The binder, a nanobody, covered a surface of elongation factor P (Bacteroidota/Chlorobiota group) formed by β-strands and adjoining loops, where exposed hydrophobic side chains lay among polar and acidic ones. All structures and outcomes described here were predicted by computation, and none was measured.

Target sequence: MATTSDISKGAFLRYNGELVMVTDYTHITPGKGNAIYTVKSRNVKTGKQSEIRFRSGEKIELVRVETRELQYLYQEGDSLVCMHPETFEQLPVPMVLFGESLKFLKENTIVLVKFDDNDVPVYAEPPTHVELEVTYTEPGLKGDTSTRALKPATVETGATVQVPLFVEAGERIKVNAETGEYVERVK

Starting nanobody: EVQLVESGGGLVKPGGSLRLSCAASGFTVSSNTMFWFRQAPGKEREFVSAIKASGDIKYADSVKGRFTISRDNAKNSLYLQMNSLRAEDTAVYYCVTLIRDDSQPRLYWGQGTLVTVSS

Predicted starting complex, target first:
């Protein structure tokens, strides 16, 4: 029996018949009355964000998920065809499940896919860190002495990443696929 | 650099046999899972067979009993013996490897070799 104390970022719950993922929450303990959890959520099927409020201790329906590593083979329609690395079974993973992280995903790499109790995919992501080649960026500003100034760069997947001014086209960079942020150059 | 070079494709009559070869370089065949995939024109890529580093072997149901995957570790090569060929086996056959390095696993594909099964 799950309650509000079991809420965490990344948890999946069923609310009003819909499966949602918790993207954030706050816990307010007023001087009087019951504490309140304000939960920011993302609908799994539609991607729609919404806010749900619970009273502390309220019963909730958590959905158990299992994470599997799959090999992304190629795109077919609105899905990525992925393969289990041990059984070699192929399955489509809807592209919508990747959300914003899809723009950092390369073919032939691993993806992390979460499944519900009925073996239905409900969430997907690339590894936290991905290595990408910069295909275009402006040269740095002449006379710029700041190492913290950023410029846009286009990477091999077509995404835009803000990078330090010293980064040049043709270099490989490590990007945090969750945040979209530059981490470091890769040799 | 990882390279996979397939050979041995060609035209063969139904009921015939072919042996495909894949010369590998830049990695060790015996240490990585090796695959054969195929793609008929206008169709999706299809798993055919795999041999794991452990030696465990898997076949697609459509080829079981007719195809045999093997490797020669001394020659760093992968093979597919195809017997009792049928028209539906016509496809480009790809040698594929899964490489795990210290970052993340990645698939590498050869250029493919064409097998045509026709009267």
């Amino acid at each position: 029996m799950a309650t509000t104390s079991d809420i965490s970022k990344g948890a999946f719950l069923r609310y009003n018949g819909e499966l949602v993922m918790v993207t954030d929450y706050t816990h307010i303990t007023p001087g009087k009355g019951n504490a309140i959890y304000t939960v920011k959520s993302r609908n799994v099927k539609t991607g729609k964000q919404s806010e749900i409020r619970f009273r502390s201790g309220e019963k909730i329906e958590l959905v158990r998920v299992e994470t599997r590593e799959l090999q992304y083979l190629y795109q077919e329609g609105d899905s990525l065809v992925c393969m289990h690395p041990e059984t070699f079974e192929q399955l489509p993973v809807p592209m919508v499940l990747f959300g914003e992280s899809l723009k950092f995903l390369k073919e032939n790499t691993i993806v992390l896919v979460k499944f519900d109790d009925n073996d239905v995919p409900v969430y997907a992501e690339p590894p936290t860190h991905v290595e990408l080649e910069v295909t275009y960026t402006e040269p740095g500003l002449k006379g710029d002495t700041s190492t913290r100034a950023l410029k846009p760069a286009t990477v091999e997947t077509g995404a835009t990443v803000q990078v330090p001014l010293f980064v040049e086209a043709g270099e490989r960079i490590k990007v945090n696929a969750e945040t979209g942020e530059y981490v470091e150059r890769v040799k | 650099e990882v390279q996979l070079v397939e050979s041995g494709g060609g035209l063969v009559k139904p009921g015939g046999s072919l042996r495909l070869s894949c010369a590998a370089s830049g990695f060790t065949v015996s240490s990585n899972t090796m695959f054969w995939f195929r793609q008929a024109p206008g169709k999706e890529r299809e798993f055919v067979s795999a041999i794991k580093a452990s030696g465990d072997i898997k076949y697609a149901d459509s080829v079981k009993g007719r195809f045999t995957i093997s490797r020669d570790n001394a020659k760093n090569s992968l093979y597919l013996q195809m017997n009792s060929l049928r028209a539906e086996d016509t496809a480009v056959y790809y040698c594929v490897t899964l490489i795990r390095d210290d970052s993340q696993p990645r698939l590498y594909w050869g250029q493919g070799t064409l097998v045509t099964v026709s009267s």

Numbering is sequential along each chain and follows no antibody scheme, and every swap was in the binder. At the start, binder T33, F35, F47, A50, K52 and K58 surrounded target F88, while framework F37 rested on target L73 and M83. The CDR3 loop ran past target Q71, N108 and I110.

## Candidate 1

The prediction for P105L with L107K was a setback. In CDR3, P105 had rested on target I110, while L107 had touched target Q71, L73 and N108 and formed a main-chain hydrogen bond with N108. The candidate could not be placed reliably on the target. Losing the rigid proline or putting a charge in a packed site may have been responsible, but the swaps were not separated.

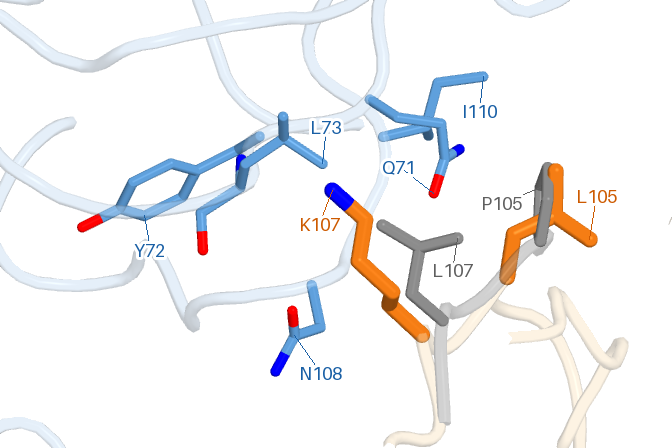
P105L and L107K overlaid on the earlier pose near target Q71, L73, N108 and I110, with old side chains gray, new ones orange and target residues blue. Dashes in these pictures mark polar contacts in a single prediction; the description keeps to bonds found in a majority of the models.

## Candidate 2

With F35N and P105T, interaction with the target was predicted to be disfavoured. F35, in CDR1, had lain against target M83 and F88, and P105 against target I110. Both swaps put polar groups at nonpolar contacts, a plausible cost, although no dependable pose emerged to show it.

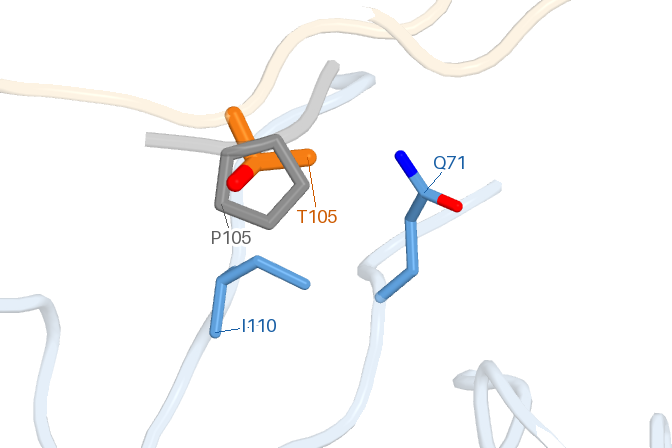
P105T beside target Q71 and I110.

## Candidate 3

F35W worsened the predicted affinity. Tryptophan retained the aromatic character of the phenylalanine that had met target M83 and F88, yet the binder's placement became uncertain. The larger indole may have needed more room than this site offered.

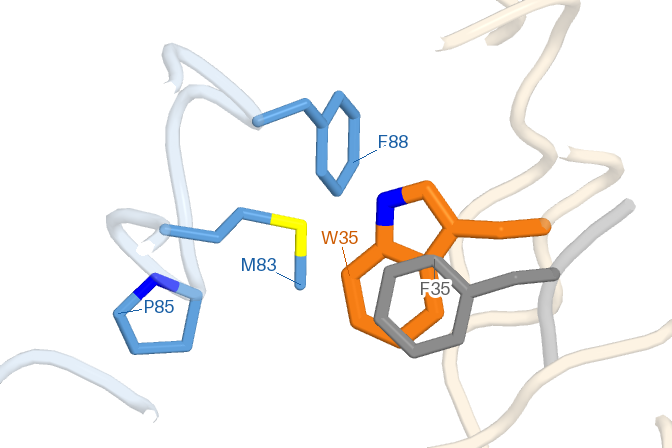
F35W beside target M83, P85 and F88.

## Candidate 4

Against the best design so far, K52D likely tied on predicted binding and was not retained. The CDR2 lysine had formed a salt bridge with target E86, hydrogen-bonded to its backbone and leaned on target F88. Aspartate made no lasting contact, and binder L98 also lost touch with target Q71. The contacts did not explain why these losses were tolerated.

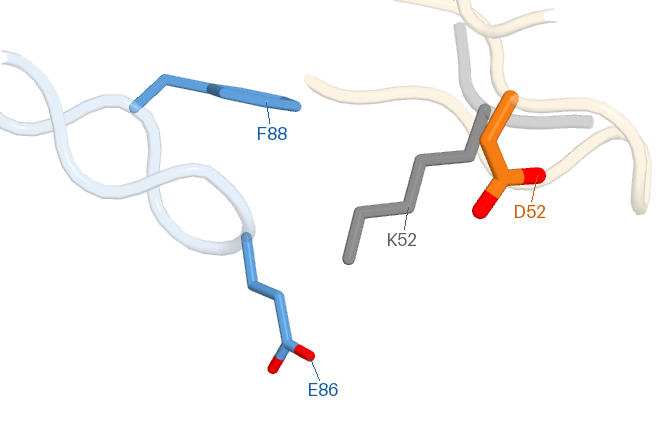
K52D beside target E86 and F88.

## Candidate 5

R106E with L107T seemed unfavourable to modelled binding. Binder R106 had touched target N108 while lying near the similarly charged target K106, so glutamate might have relieved a repulsion. Threonine, however, offered less nonpolar surface than L107 had presented to target Q71 and L73. No reliable complex was obtained, and neither swap could be singled out.

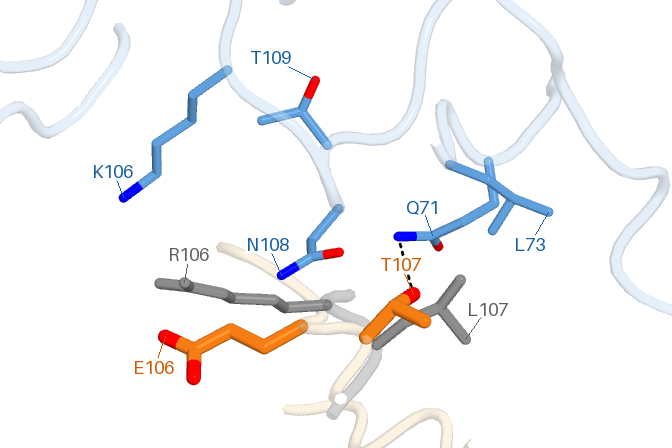
R106E and L107T near target Q71, L73, K106 and N108.

## Candidate 6

K52E with R106K amounted to a predicted setback. The first swap put an acid where lysine had paired with target E86, and the second preserved the positive charge near target K106. Repulsion from E86 was a doubtful explanation on its own, since aspartate had been tolerated at binder position 52. The pose was too uncertain to reveal new contacts.

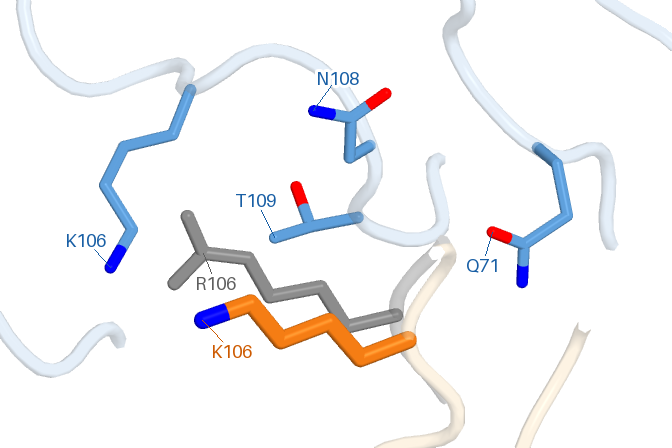
Binder R106K near target K106, N108 and T109.

## Candidate 7

Under L107P, the computed interaction was disfavoured, and the starting design remained the best so far. Leucine had provided both side-chain packing and a main-chain hydrogen bond to target N108. Proline lacks an amide hydrogen and restricts the backbone, so it may have disrupted this pairing, though the candidate had no trustworthy pose.

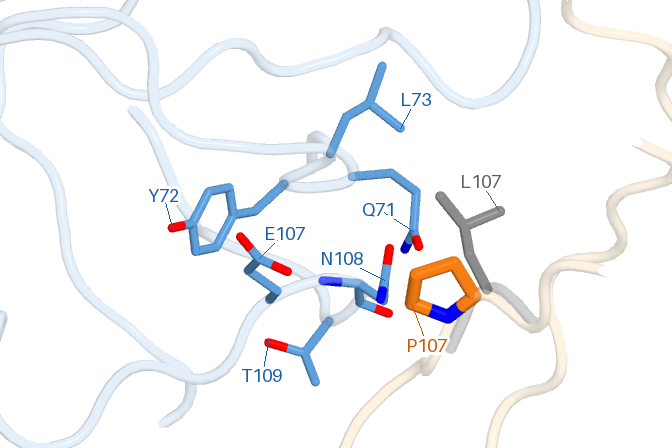
L107P overlaid on the earlier pose near target Q71, L73 and N108.

## Candidate 8

S54D with R106Y improved the predicted affinity, and both swaps were carried forward. Position 54, in CDR2, made no persistent target contact before or after. Tyrosine at binder position 106 kept the contact with target N108, added packing against T109 and removed the positive charge near target K106. That change offered the more visible explanation, but a contribution from S54D could not be excluded.

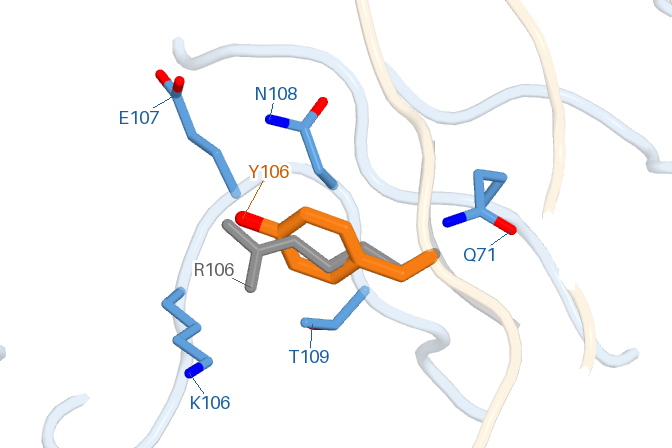
R106Y near target K106, N108 and T109.

## Candidate 9

Against the new best design, Y106F with L107I likely lost on predicted binding by a large margin. Y106 had lain along target N108 and T109, and L107 against target Q71 and N108. Although both swaps were conservative, the binder could no longer be positioned with confidence. The missing hydroxyl, the β-branching of isoleucine beside a main-chain hydrogen bond, or both may have mattered.

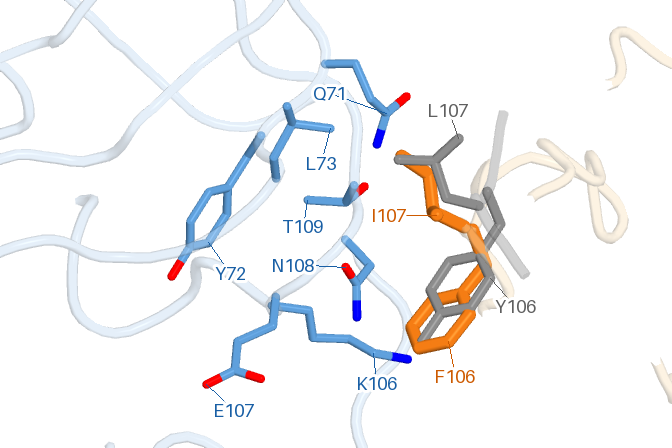
Y106F and L107I near target Q71, L73, N108 and T109.

## Candidate 10

P105E, placed in the best design so far, appeared unfavourable to computed binding. Glutamate still touched target I110, and binder F47 gained a backbone hydrogen bond to target Q90, so the contacts did not account for the decline. Proline may have helped to hold CDR3 in shape, or suited the nonpolar isoleucine better.

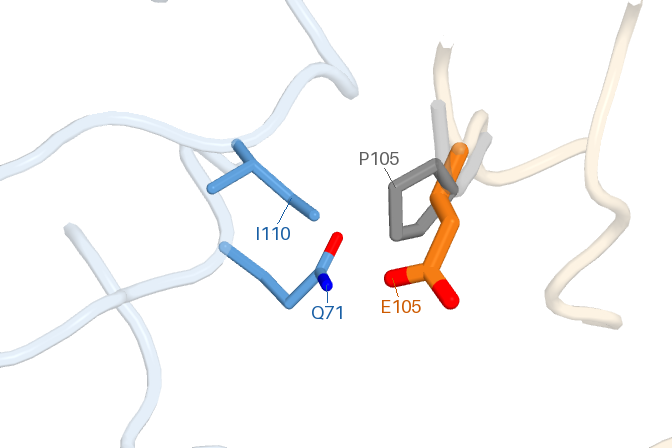
P105E beside target Q71 and I110.

## Candidate 11

The prediction for R100K with Q104L was an improvement, and both CDR3 swaps were kept. R100 had by then lost its initial salt bridge with target E69, and lysine likewise had no stable partner in this candidate. Binder position 104 touched target P127 before and after. Leucine plausibly matched that nonpolar ring better than glutamine, although its effect was not isolated.

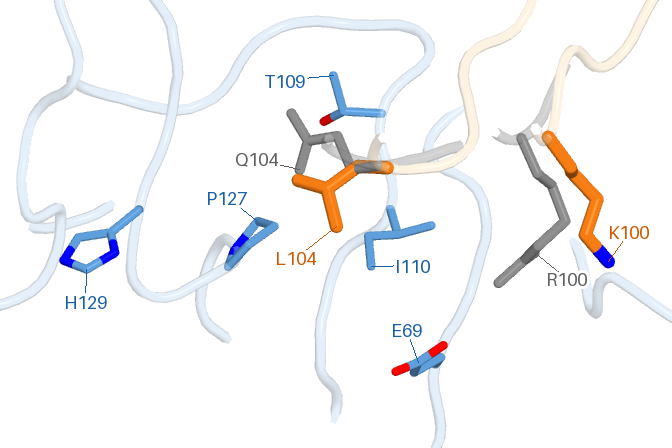
R100K and Q104L near target E69, I110, P127 and H129.

## Candidate 12

With F35L, interaction with the target was predicted to be favoured, and the swap was adopted. Leucine kept the contact with target F88 but gave up that with M83. In the framework, R45 gained a hydrogen bond to the backbone of target L73 and a salt bridge with target E107, while binder E44 no longer lay against the like-charged target E76. The smaller hydrophobic side chain may have let the nanobody settle into a better position.

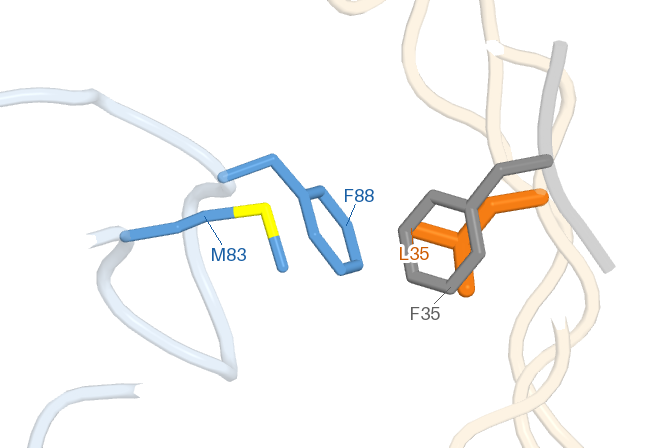
F35L beside target M83 and F88.

## Candidate 13

L104V with P105D worsened the expected affinity. Where leucine had rested on target P127, the shorter valine only grazed target I110, P127 and H129. Aspartate retained the proline's contact with I110 but brought a negative charge near target E69. Looser packing, repulsion and a more flexible loop could each have contributed.

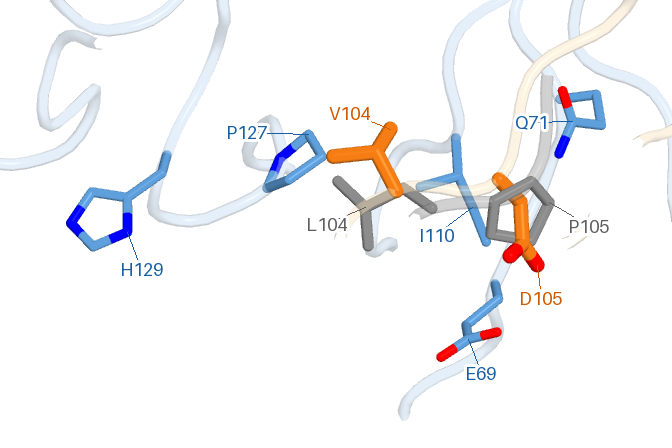
L104V and P105D near target E69, I110, P127 and H129.

## Candidate 14

Against the best design so far, L104I likely tied on modelled binding, and leucine was retained. Isoleucine exchanged the contact with target P127 for one with target V130, and binder Y106 gained packing against target K106. This part of the surface seemed to accept a nonpolar side chain of that size in either shape.

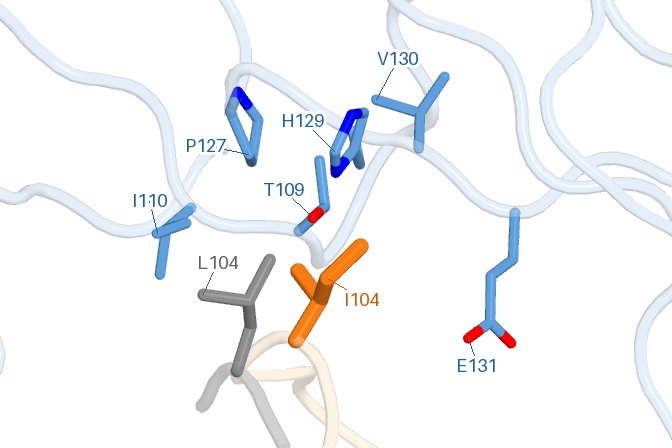
L104I near target P127, H129 and V130.

## Candidate 15

K52L with L107I appeared strongly unfavourable to predicted binding. Binder L52 still touched target F88 but lost the lysine's salt bridge and hydrogen bond to target E86. Binder I107 kept the main-chain bond to target N108 but lacked the contact that leucine had by then made with target M83. Binder R45 also lost its links to target L73 and E107, and Y106 its packing on N108. Because K52D had been tolerated earlier and L107I featured in another large decline, suspicion fell on isoleucine, although it was never tested alone.

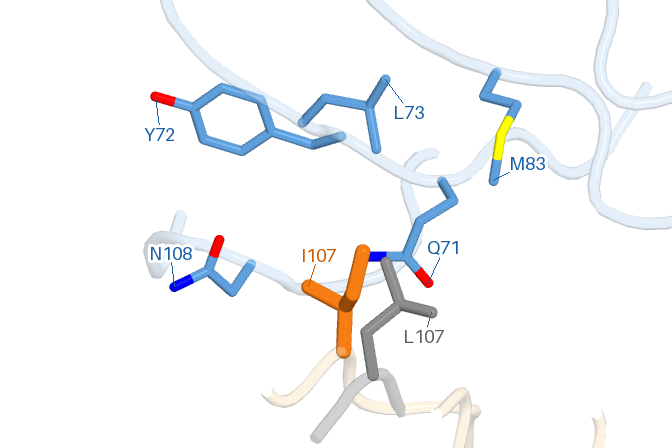
L107I near target Q71, L73, M83 and N108.

## Candidate 16

L35N was a large predicted setback. Leucine had lain against target F88, whereas the asparagine candidate yielded no convincing pose. The two side chains are similar in size, which suggested that this position needed hydrophobic character as well as modest bulk.

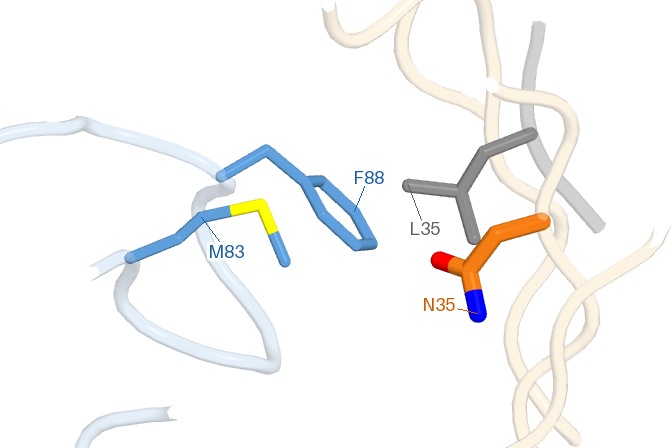
L35N beside target M83 and F88.

## Final design and target preferences

The best design overall was candidate 12, which carried F35L, S54D, R100K, Q104L and R106Y. Its predicted binding was far better than that of the start, and its interface was modelled with moderate confidence.

Final nanobody: EVQLVESGGGLVKPGGSLRLSCAASGFTVSSNTMLWFRQAPGKEREFVSAIKADGDIKYADSVKGRFTISRDNAKNSLYLQMNSLRAEDTAVYYCVTLIKDDSLPYLYWGQGTLVTVSS

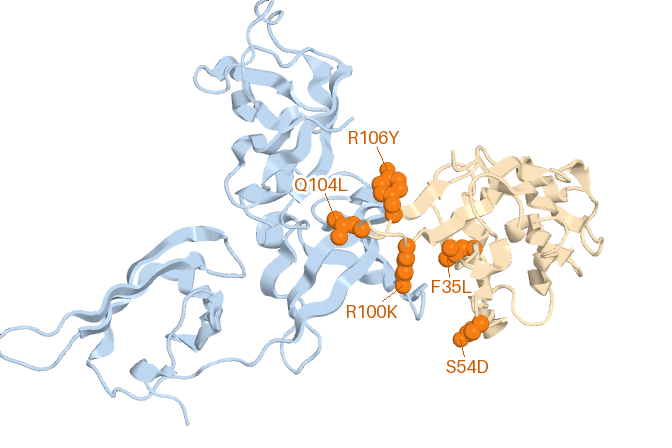
The final complex, with the target pale blue, the binder pale orange and side chains that differ from the start as orange spheres.

The predictions favoured a binder that enclosed target F88 with T33, L35, F47, A50, K52 and K58, and covered target L73 and M83 with F37. Binder position 35 did best with a medium-sized hydrophobic side chain: leucine surpassed phenylalanine, while tryptophan and asparagine were unfavourable. Around this core, binder R45 paired with target E107, and K52 and K100 with target E86 in the final model, although the charge at position 52 had seemed dispensable in the starting design.

In CDR3, the predictions favoured leucine or isoleucine at 104 near target P127 and V130, proline at 105 on target I110, and tyrosine at 106 along target N108 and T109. They also favoured leucine at 107, with its backbone bonded to target N108, a residue that binder W109 hydrogen-bonded as well. Every candidate that replaced P105 or L107 fared worse, though only P105E and L107P were tested singly. The changes to avoid were therefore the loss of either residue, a bulky or polar side chain at binder position 35 and, less certainly, a shorter one at 104.